# Reshaping a nanobody against a CASTOR ACT domain protein

An aspartate projected from a helix of the target, its negative charge conspicuous among a glycine, a proline and several alanines. It marked the site addressed here by a nanobody (VHH) on a CASTOR ACT domain-containing protein from Mycolicibacterium smegmatis. All structures and binding changes came from a model's predictions, and none was measured.

Target sequence: MACVQRHLVLLSGVFRIDHVSDETAVGGDDWVAQVRAPEGLTVIRKADSDERWVGLYGDDAHDLDVTGMLAALLGPLADADISVFVDSTFHSDLVLVPEAQKATAVSVLEAAGHTVREADQSGDRANARIDGI

Starting nanobody: QVQLQESGGGLVQAGGSLRLSCAASAADFEDLIVGWYRQAPGKERAAAAAAFKSGRTYAADSVKGRFTISRDNAKNTVYLQMNSLKPEDTAVYYCAALDPRGGGKSYWGQGTQVTVSS

This is the structural model for those sequences.
Amino acid sequence: MACVQRHLVLLSGVFRIDHVSDETAVGGDDWVAQVRAPEGLTVIRKADSDERWVGLYGDDAHDLDVTGMLAALLGPLADADISVFVDSTFHSDLVLVPEAQKATAVSVLEAAGHTVREADQSGDRANARIDGI
Amino acid sequence: QVQLQESGGGLVQAGGSLRLSCAASAADFEDLIVGWYRQAPGKERAAAAAAFKSGRTYAADSVKGRFTISRDNAKNTVYLQMNSLKPEDTAVYYCAALDPRGGGKSYWGQGTQVTVSS
């Protein structure tokens, strides 16, 4: 069993996850991540909308070929029935969980041996996407 | 409404072993994430080991290979077998339970002292 300890940052603010069927209709630069899928574009944005997510980001960069890094997070979360949306980056992983399950998710990850710290609140609010890391 | 009571702490020589037990009063014990945390003097409380509903277990790097968590759902009990004890394992050990269904509520025991002498 891969018992990888991750060091996570609880990102400031809340996120939303949108589906856009016409990719040319995506306006602005307020997105955090985009994924092109057969159904259209999935877009992660900073939000204060109804369907709110909080973000956890790995503070420990890892190479693309290292095994078990994401599974170490997703296993405990799945066992606790916590909804996840994942968008890995070149160096790490962005894991979104529902805001309503934030406290449970943090506690579950800490019980699984991971550390979770809050993001630095001193970042640029106007342009913040993933900051305080 | 989960109550937890630890037992099995005490004084032990370095290299020795102890087994901690935690009796839980809980209606749905098998659905809880149960575990052990420890707080050494002057330090923050930290996770030592946890047992999830699926049977998955986790242990802190500092205790891997030496501490083993287990649970007996029929007896509403979680155990921590501590082998090859070192003086730095000296701490108050707390049994803890997390109910992921109830908004992530956490429950804590009173703690049991483990002292490892050199």

Residues were numbered sequentially along each chain, without an antibody numbering scheme.

At the start, the binder's CDR2 loop met target Asp79 with Phe52, Ser54 and Arg56. Binder Ile33 in CDR1, Tyr58 in CDR2, and Leu98 and Gly104 in CDR3 lay along a second target helix, spanning Ala103 to Ala112. Each variant was made from, and compared with, the best design so far, called the working design.

## Variant 1

Mutating binder arginine 56 to phenylalanine, leucine 98 to isoleucine and serine 106 to lysine gave a nanobody predicted to bind more tightly. Arg56 had formed a salt bridge with target Asp79 and rested against Met1 and Gly75, whereas Phe56 only grazed target Pro76 and Ala112. In CDR3, Ile98 kept contact with target Ser107 but lost Val108, and Lys106 just reached target Ser107 and Glu110, where serine had no steady partner. These contacts did not explain the gain. All three mutations entered the working design.

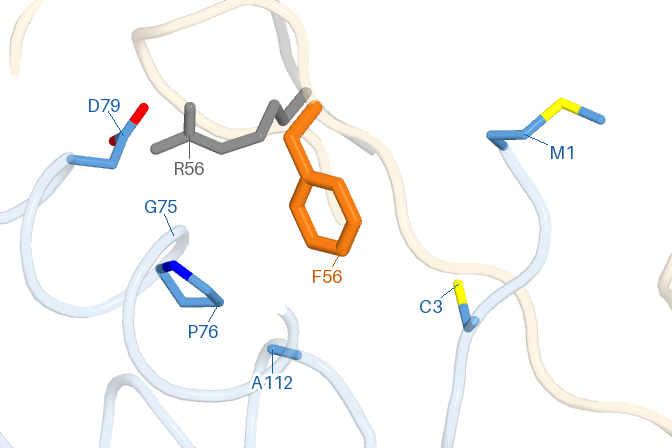
Arginine 56 to phenylalanine, with the old side chain gray, the new one orange, and target residues including Gly75, Pro76 and Asp79 blue. In every panel, a dashed line is a polar contact in that particular model; the discussion ignores those that don't recur across predictions.

## Variant 2

With lysine 53 to glutamine, tyrosine 58 to isoleucine and arginine 101 to serine, the nanobody was predicted to bind far more weakly. The backbone of binder Lys53 had hydrogen-bonded to target Asp79, while binder Tyr58 had covered target Ala112 and Gly113. Binder Arg101 had made no lasting contact. No reliable binding arrangement emerged, so the loss could not be traced to one mutation.

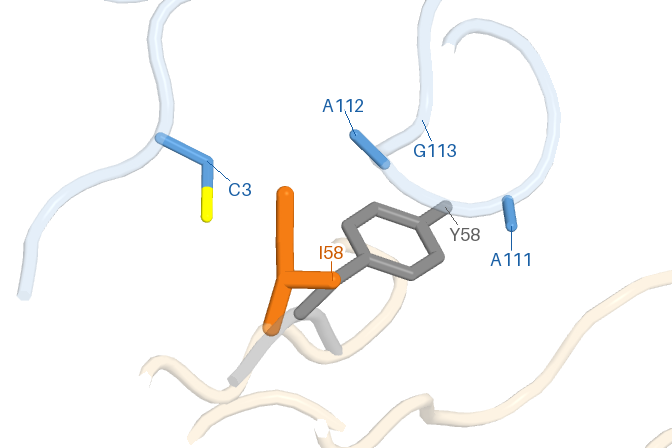
Tyrosine 58 to isoleucine, overlaid on the earlier pose near target Cys3, Ala112 and Gly113.

## Variant 3

A single mutation, phenylalanine 52 to arginine, made predicted binding much weaker. The binder's ring had bridged the target helices, touching Pro76 and Asp79 on one and Ala111 and Ala112 on the other. The variant could not be placed with confidence. Although Asp79 offered an opposite charge, this largely nonpolar surface probably could not repay the cost of stripping water from arginine.

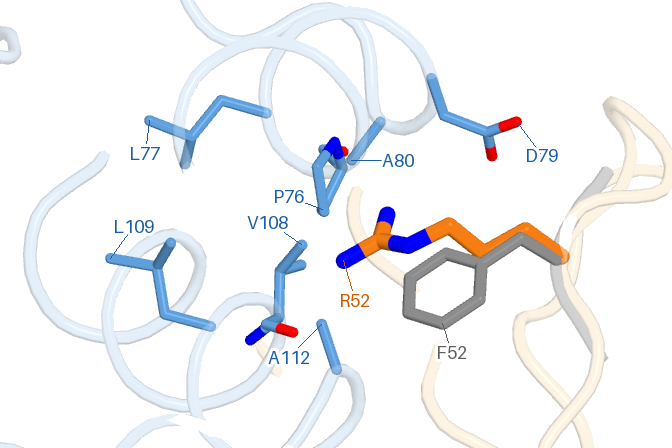
Phenylalanine 52 to arginine, superimposed on the earlier pose among target Pro76, Asp79, Val108 and Ala112.

## Variant 4

Isoleucine 98 to proline came with glycine 104 to aspartate, and the result was predicted to bind far more weakly. Binder Ile98 had leaned on target Ser107, and the binder's Gly104 backbone had hydrogen-bonded to target Thr104 and Ser107. The new complex was uncertain. Proline restricts a backbone and aspartate adds bulk and charge, so either could have disturbed CDR3.

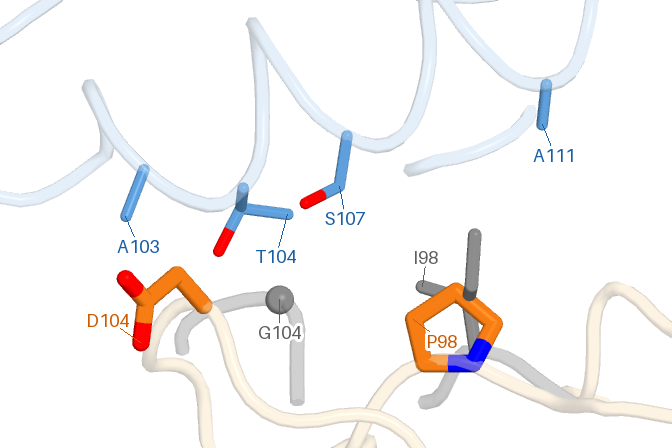
Glycine 104 to aspartate and isoleucine 98 to proline, laid over the earlier pose beside target Thr104 and Ser107.

## Variant 5

Changing isoleucine 33 to phenylalanine and tyrosine 58 to glutamine sharply weakened predicted binding. Binder Ile33 had fitted against target Val108, where a ring may have been too large. Glutamine also removed the aromatic surface over target Ala112 and Gly113. With no dependable model of the complex, both explanations remained open.

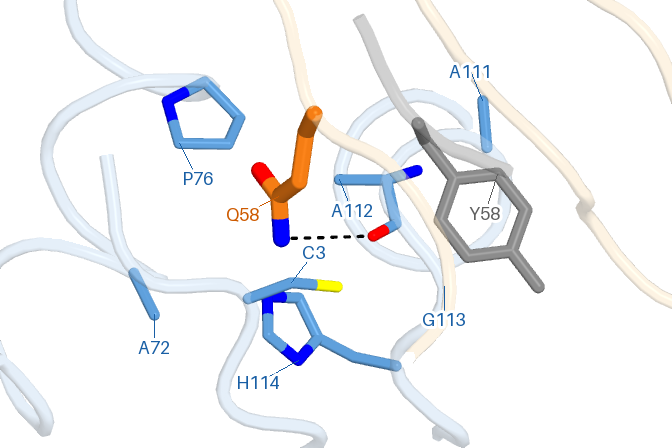
Tyrosine 58 to glutamine near target Cys3, Ala112, Gly113 and His114.

## Variant 6

This variant combined phenylalanine 52 to asparagine, glycine 103 to arginine and glycine 104 to threonine, and was predicted to bind much more weakly. It lacked the ring between the target helices and put side chains on a stretch of CDR3 that had run beside target Ala103, Thr104 and Ser107. Either disruption might explain why it found no convincing position.

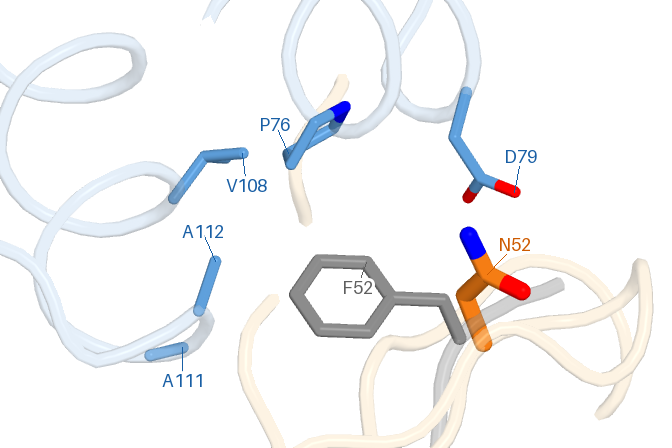
Phenylalanine 52 to asparagine, overlaid on the earlier pose with target Pro76, Asp79 and Ala112.

## Variant 7

After lysine 53 to tyrosine alone, the nanobody was predicted to bind far more weakly. Binder Lys53 had engaged target Asp79 through a backbone hydrogen bond, which tyrosine could in principle have kept. The variant's placement was unreliable, and the earlier contacts did not account for so large a loss.

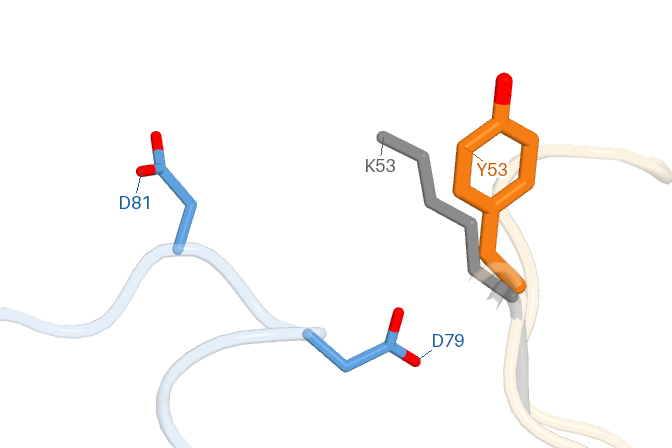
Lysine 53 to tyrosine beside target Asp79 and Asp81.

## Variant 8

Isoleucine 33 to tryptophan, paired with phenylalanine 56 to methionine, caused a steep fall in predicted binding. Binder Phe56 had only skimmed the target, while binder Ile33 had sat against target Val108. No trustworthy complex resulted. As in variant 5, a large ring at position 33 may have caused crowding, though neither variant isolated it.

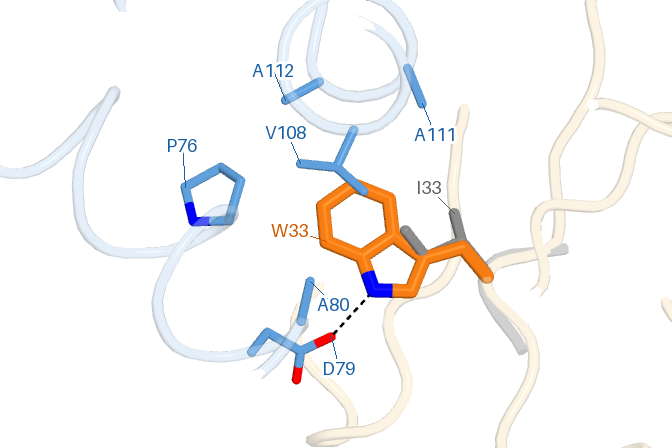
Isoleucine 33 to tryptophan with target Ala80, Val108 and Ala111.

## Variant 9

The nanobody carrying phenylalanine 52 to tyrosine was predicted to bind more weakly. Its ring still touched target Pro76, Asp79 and Ala112, and it gained hydrogen bonds to the target backbone at Val108 and Ala112, but packing against Ala111 disappeared. Accommodating a hydroxyl in this snug, nonpolar spot probably cost more than the hydrogen bonds returned.

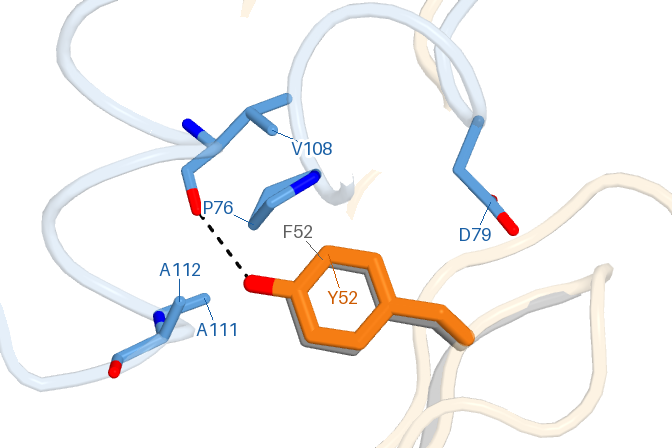
Phenylalanine 52 to tyrosine among target Pro76, Val108, Ala111 and Ala112.

## Variant 10

Together, aspartate 28 to asparagine, lysine 53 to proline and glycine 103 to aspartate left predicted binding about the same. Binder position 28 in CDR1 made no steady contact either way, and position 103 still brushed target Ala103 and Thr104. Binder positions 53 and 54 lost their backbone hydrogen bonds to target Asp79. Perhaps in compensation, binder Gly102 gained one to target Thr104, and binder Lys106 settled against target Ser107. The working design stayed unchanged.

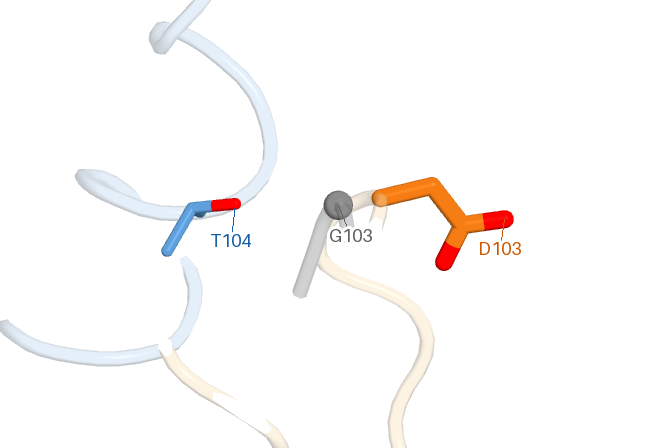
Glycine 103 to aspartate next to target Thr104.

## Variant 11

With serine 54 to lysine, the nanobody was predicted to bind more tightly. Serine had hydrogen-bonded to target Asp79 through both backbone and side chain. Lysine kept the backbone bond, lay along Asp79 and formed a salt bridge with target Asp81, suggesting that its length and charge suited this acidic patch. Nearby, binder Gly55 gained a backbone hydrogen bond to Asp79, while binder Phe52 and Phe56 gained packing against target Val108 and Gly75, respectively. This became the working design.

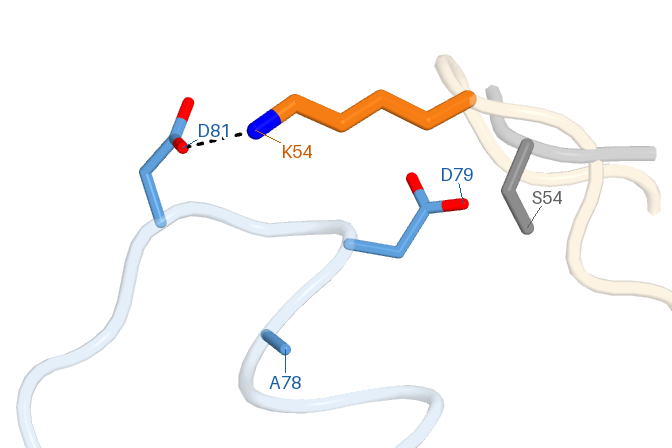
Serine 54 to lysine beside target Ala78, Asp79 and Asp81.

## Variant 12

Tyrosine 58 to phenylalanine made no appreciable difference to predicted binding. Both rings covered target Ala112 and Gly113, which implied that the hydroxyl contributed little. The working design kept tyrosine.

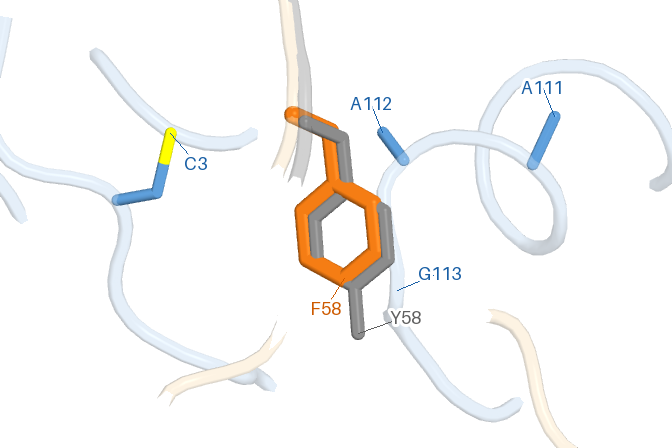
Tyrosine 58 to phenylalanine near target Ala112 and Gly113.

## Variant 13

Combining tyrosine 58 to serine with glycine 104 to asparagine produced a variant predicted to bind more weakly. The short serine reached target Ala112 but no longer Gly113. Asparagine lost glycine's backbone hydrogen bonds and merely grazed target Ala103 and Ser107. The loosening extended further, as binder Phe52, Ile98 and Pro100 lost packing against target Val108, Ser107 and Ala80, respectively.

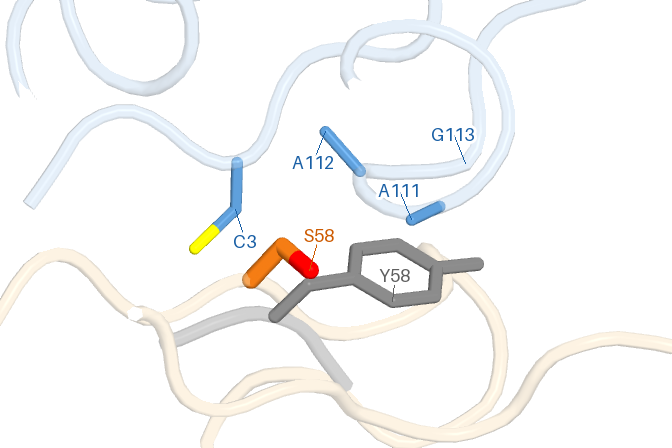
Tyrosine 58 to serine with target Cys3, Ala112 and Gly113.

## Variant 14

When alanine 50 to leucine accompanied glycine 104 to arginine, the nanobody was predicted to bind far more weakly. Binder Ala50 in CDR2 had lightly touched target Ala111, and binder Gly104 had hydrogen-bonded to the same helix. Both mutations added bulk close to the target, making crowding plausible, but the modelled complex was too uncertain to confirm it.

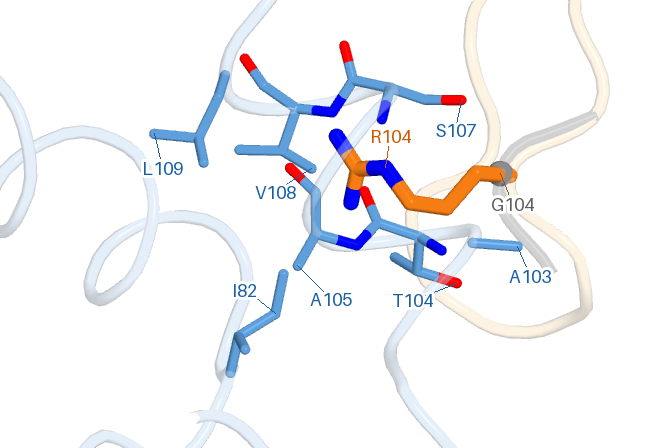
Glycine 104 to arginine, superimposed on the earlier pose near target Ala103, Thr104 and Ser107.

## Variant 15

Lysine 53 to proline and glycine 103 to aspartate returned as a pair, and this nanobody was predicted to bind more tightly. Proline gave up the backbone hydrogen bond to target Asp79, while aspartate, like glycine, only brushed target Ala103 and Thr104. A backbone hydrogen bond to Thr104 shifted from binder Pro100 to Gly102.

These contacts offered no clear explanation, although proline may have steadied CDR2. Unlike variant 10, this binder had Lys54 and retained Asp28, and either difference could have changed the outcome. Both mutations joined the working design.

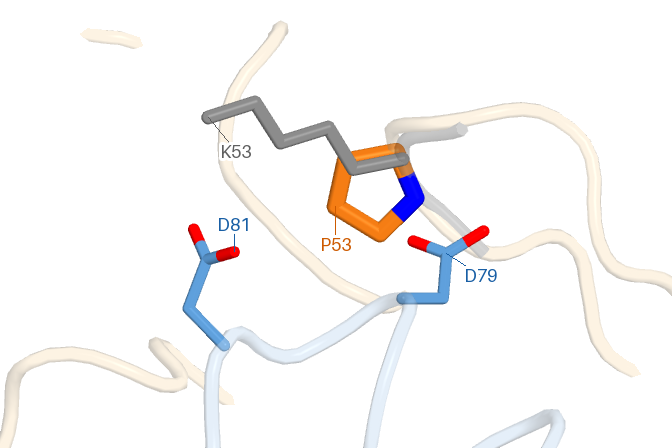
Lysine 53 to proline beside target Asp79 and Asp81.

## Variant 16

Phenylalanine 56 to glutamate plus aspartate 99 to histidine weakened predicted binding. By now, binder Phe56 rested against target Gly75, Pro76 and Asp79. Glutamate kept only the packing against Asp79, bringing like charges together in a probably repulsive pairing. Binder position 99 in CDR3 remained in faint contact with target Thr104. Elsewhere, binder Ile33 lost its packing against target Val108, as did binder Phe52 against target Ala111 and Ala112. New packing by binder Ala47, Ala50 and Tyr58 apparently did not compensate.

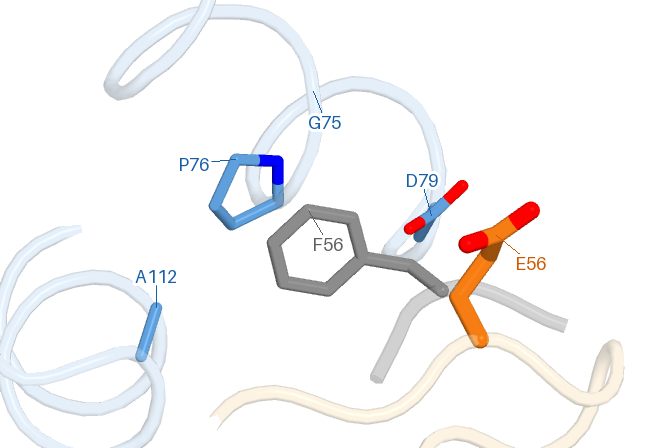
Phenylalanine 56 to glutamate near target Gly75, Pro76 and Asp79.

## Variant 17

Bearing glycine 55 to serine and glycine 104 to serine, the nanobody was predicted to bind more weakly. Binder Ser55 preserved the backbone hydrogen bond to target Asp79. Binder Ser104, however, traded its bonds to target Thr104 and Ser107 for packing against Ala103. Binder Lys106 also lost its contact with Ser107 and its salt bridge to target Glu110. This pattern pointed to position 104 as the likelier cause.

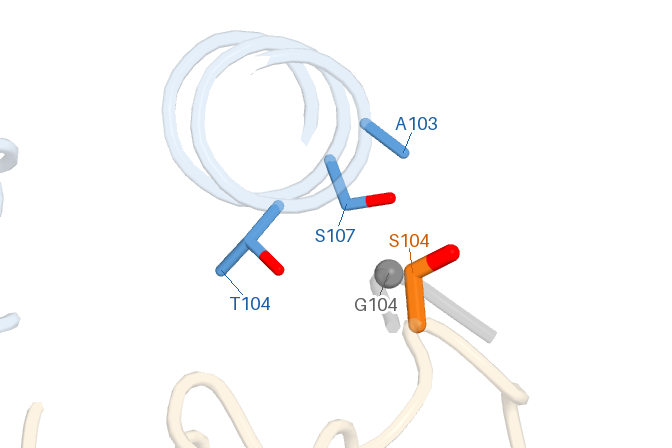
Glycine 104 to serine with target Ala103, Thr104 and Ser107.

## Variant 18

Tyrosine 58 to arginine and glycine 104 to threonine yielded a variant predicted to bind far more weakly. Tyrosine had covered target Cys3, Ala112 and Gly113. Arginine lay against Cys3, Gln5 and Ala112, hydrogen-bonding to the target's backbone and His114. Threonine touched target Ser107 but lost glycine's backbone hydrogen bonds, and binder Pro100, Gly102 and Lys106 also lost contacts. The new bonds around arginine may have been outweighed by a displaced CDR3.

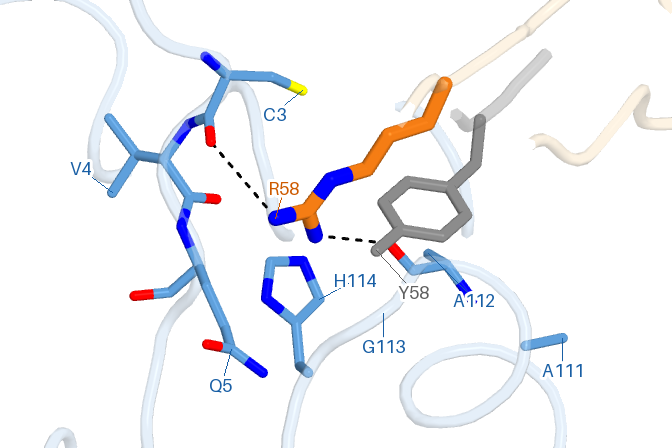
Tyrosine 58 to arginine among target Cys3, Val4, Gln5, Ala112 and His114.

## The resulting design

Variant 15 was the best overall and was predicted to bind far more tightly than the starting nanobody. It carried lysine 53 to proline, serine 54 to lysine, arginine 56 to phenylalanine, leucine 98 to isoleucine, glycine 103 to aspartate and serine 106 to lysine.

Final nanobody: QVQLQESGGGLVQAGGSLRLSCAASAADFEDLIVGWYRQAPGKERAAAAAAFPKGFTYAADSVKGRFTISRDNAKNTVYLQMNSLKPEDTAVYYCAAIDPRGDGKKYWGQGTQVTVSS

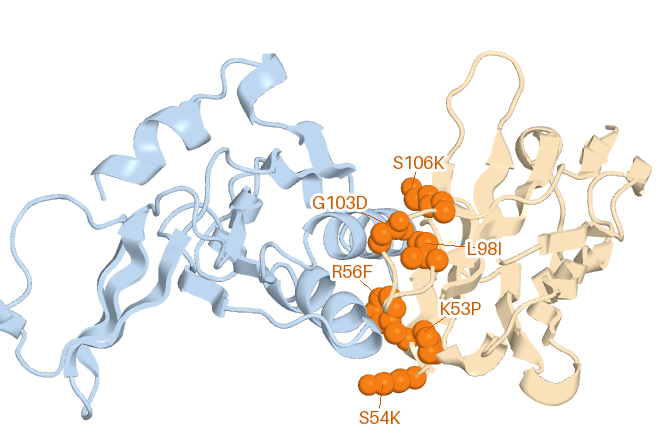
The final complex, with the target pale blue, the binder pale orange and side chains that differ from the start as orange spheres.

## What this target wanted from a binder

The predictions favored a CDR2 that held target Asp79 through backbone hydrogen bonds from binder positions 54 to 56, with a long, positive Lys54 reaching target Asp81. Binder Phe52 spanned the helices, and even tyrosine was a poorer substitute. Phenylalanine suited binder position 56, while either tyrosine or phenylalanine served at 58.

Along the second helix, the favored design placed binder Ile33 against target Val108, binder Ile98 against target Ser107, and a positive binder Lys106 beside target Glu110. Glycine at binder position 104 appeared to let the backbone approach target Thr104 and Ser107. Every variant replacing it was predicted to bind more weakly, although each carried other mutations. Binder Pro53 and Asp103 were favored as a pair in the Lys54 design.

The predictions argued directly against arginine or tyrosine at binder position 52 and tyrosine at 53. More tentatively, because the mutations came in combinations, they discouraged added bulk at 33 or 50, a negative charge at 56, loss of the ring at 58 and any side chain at 104.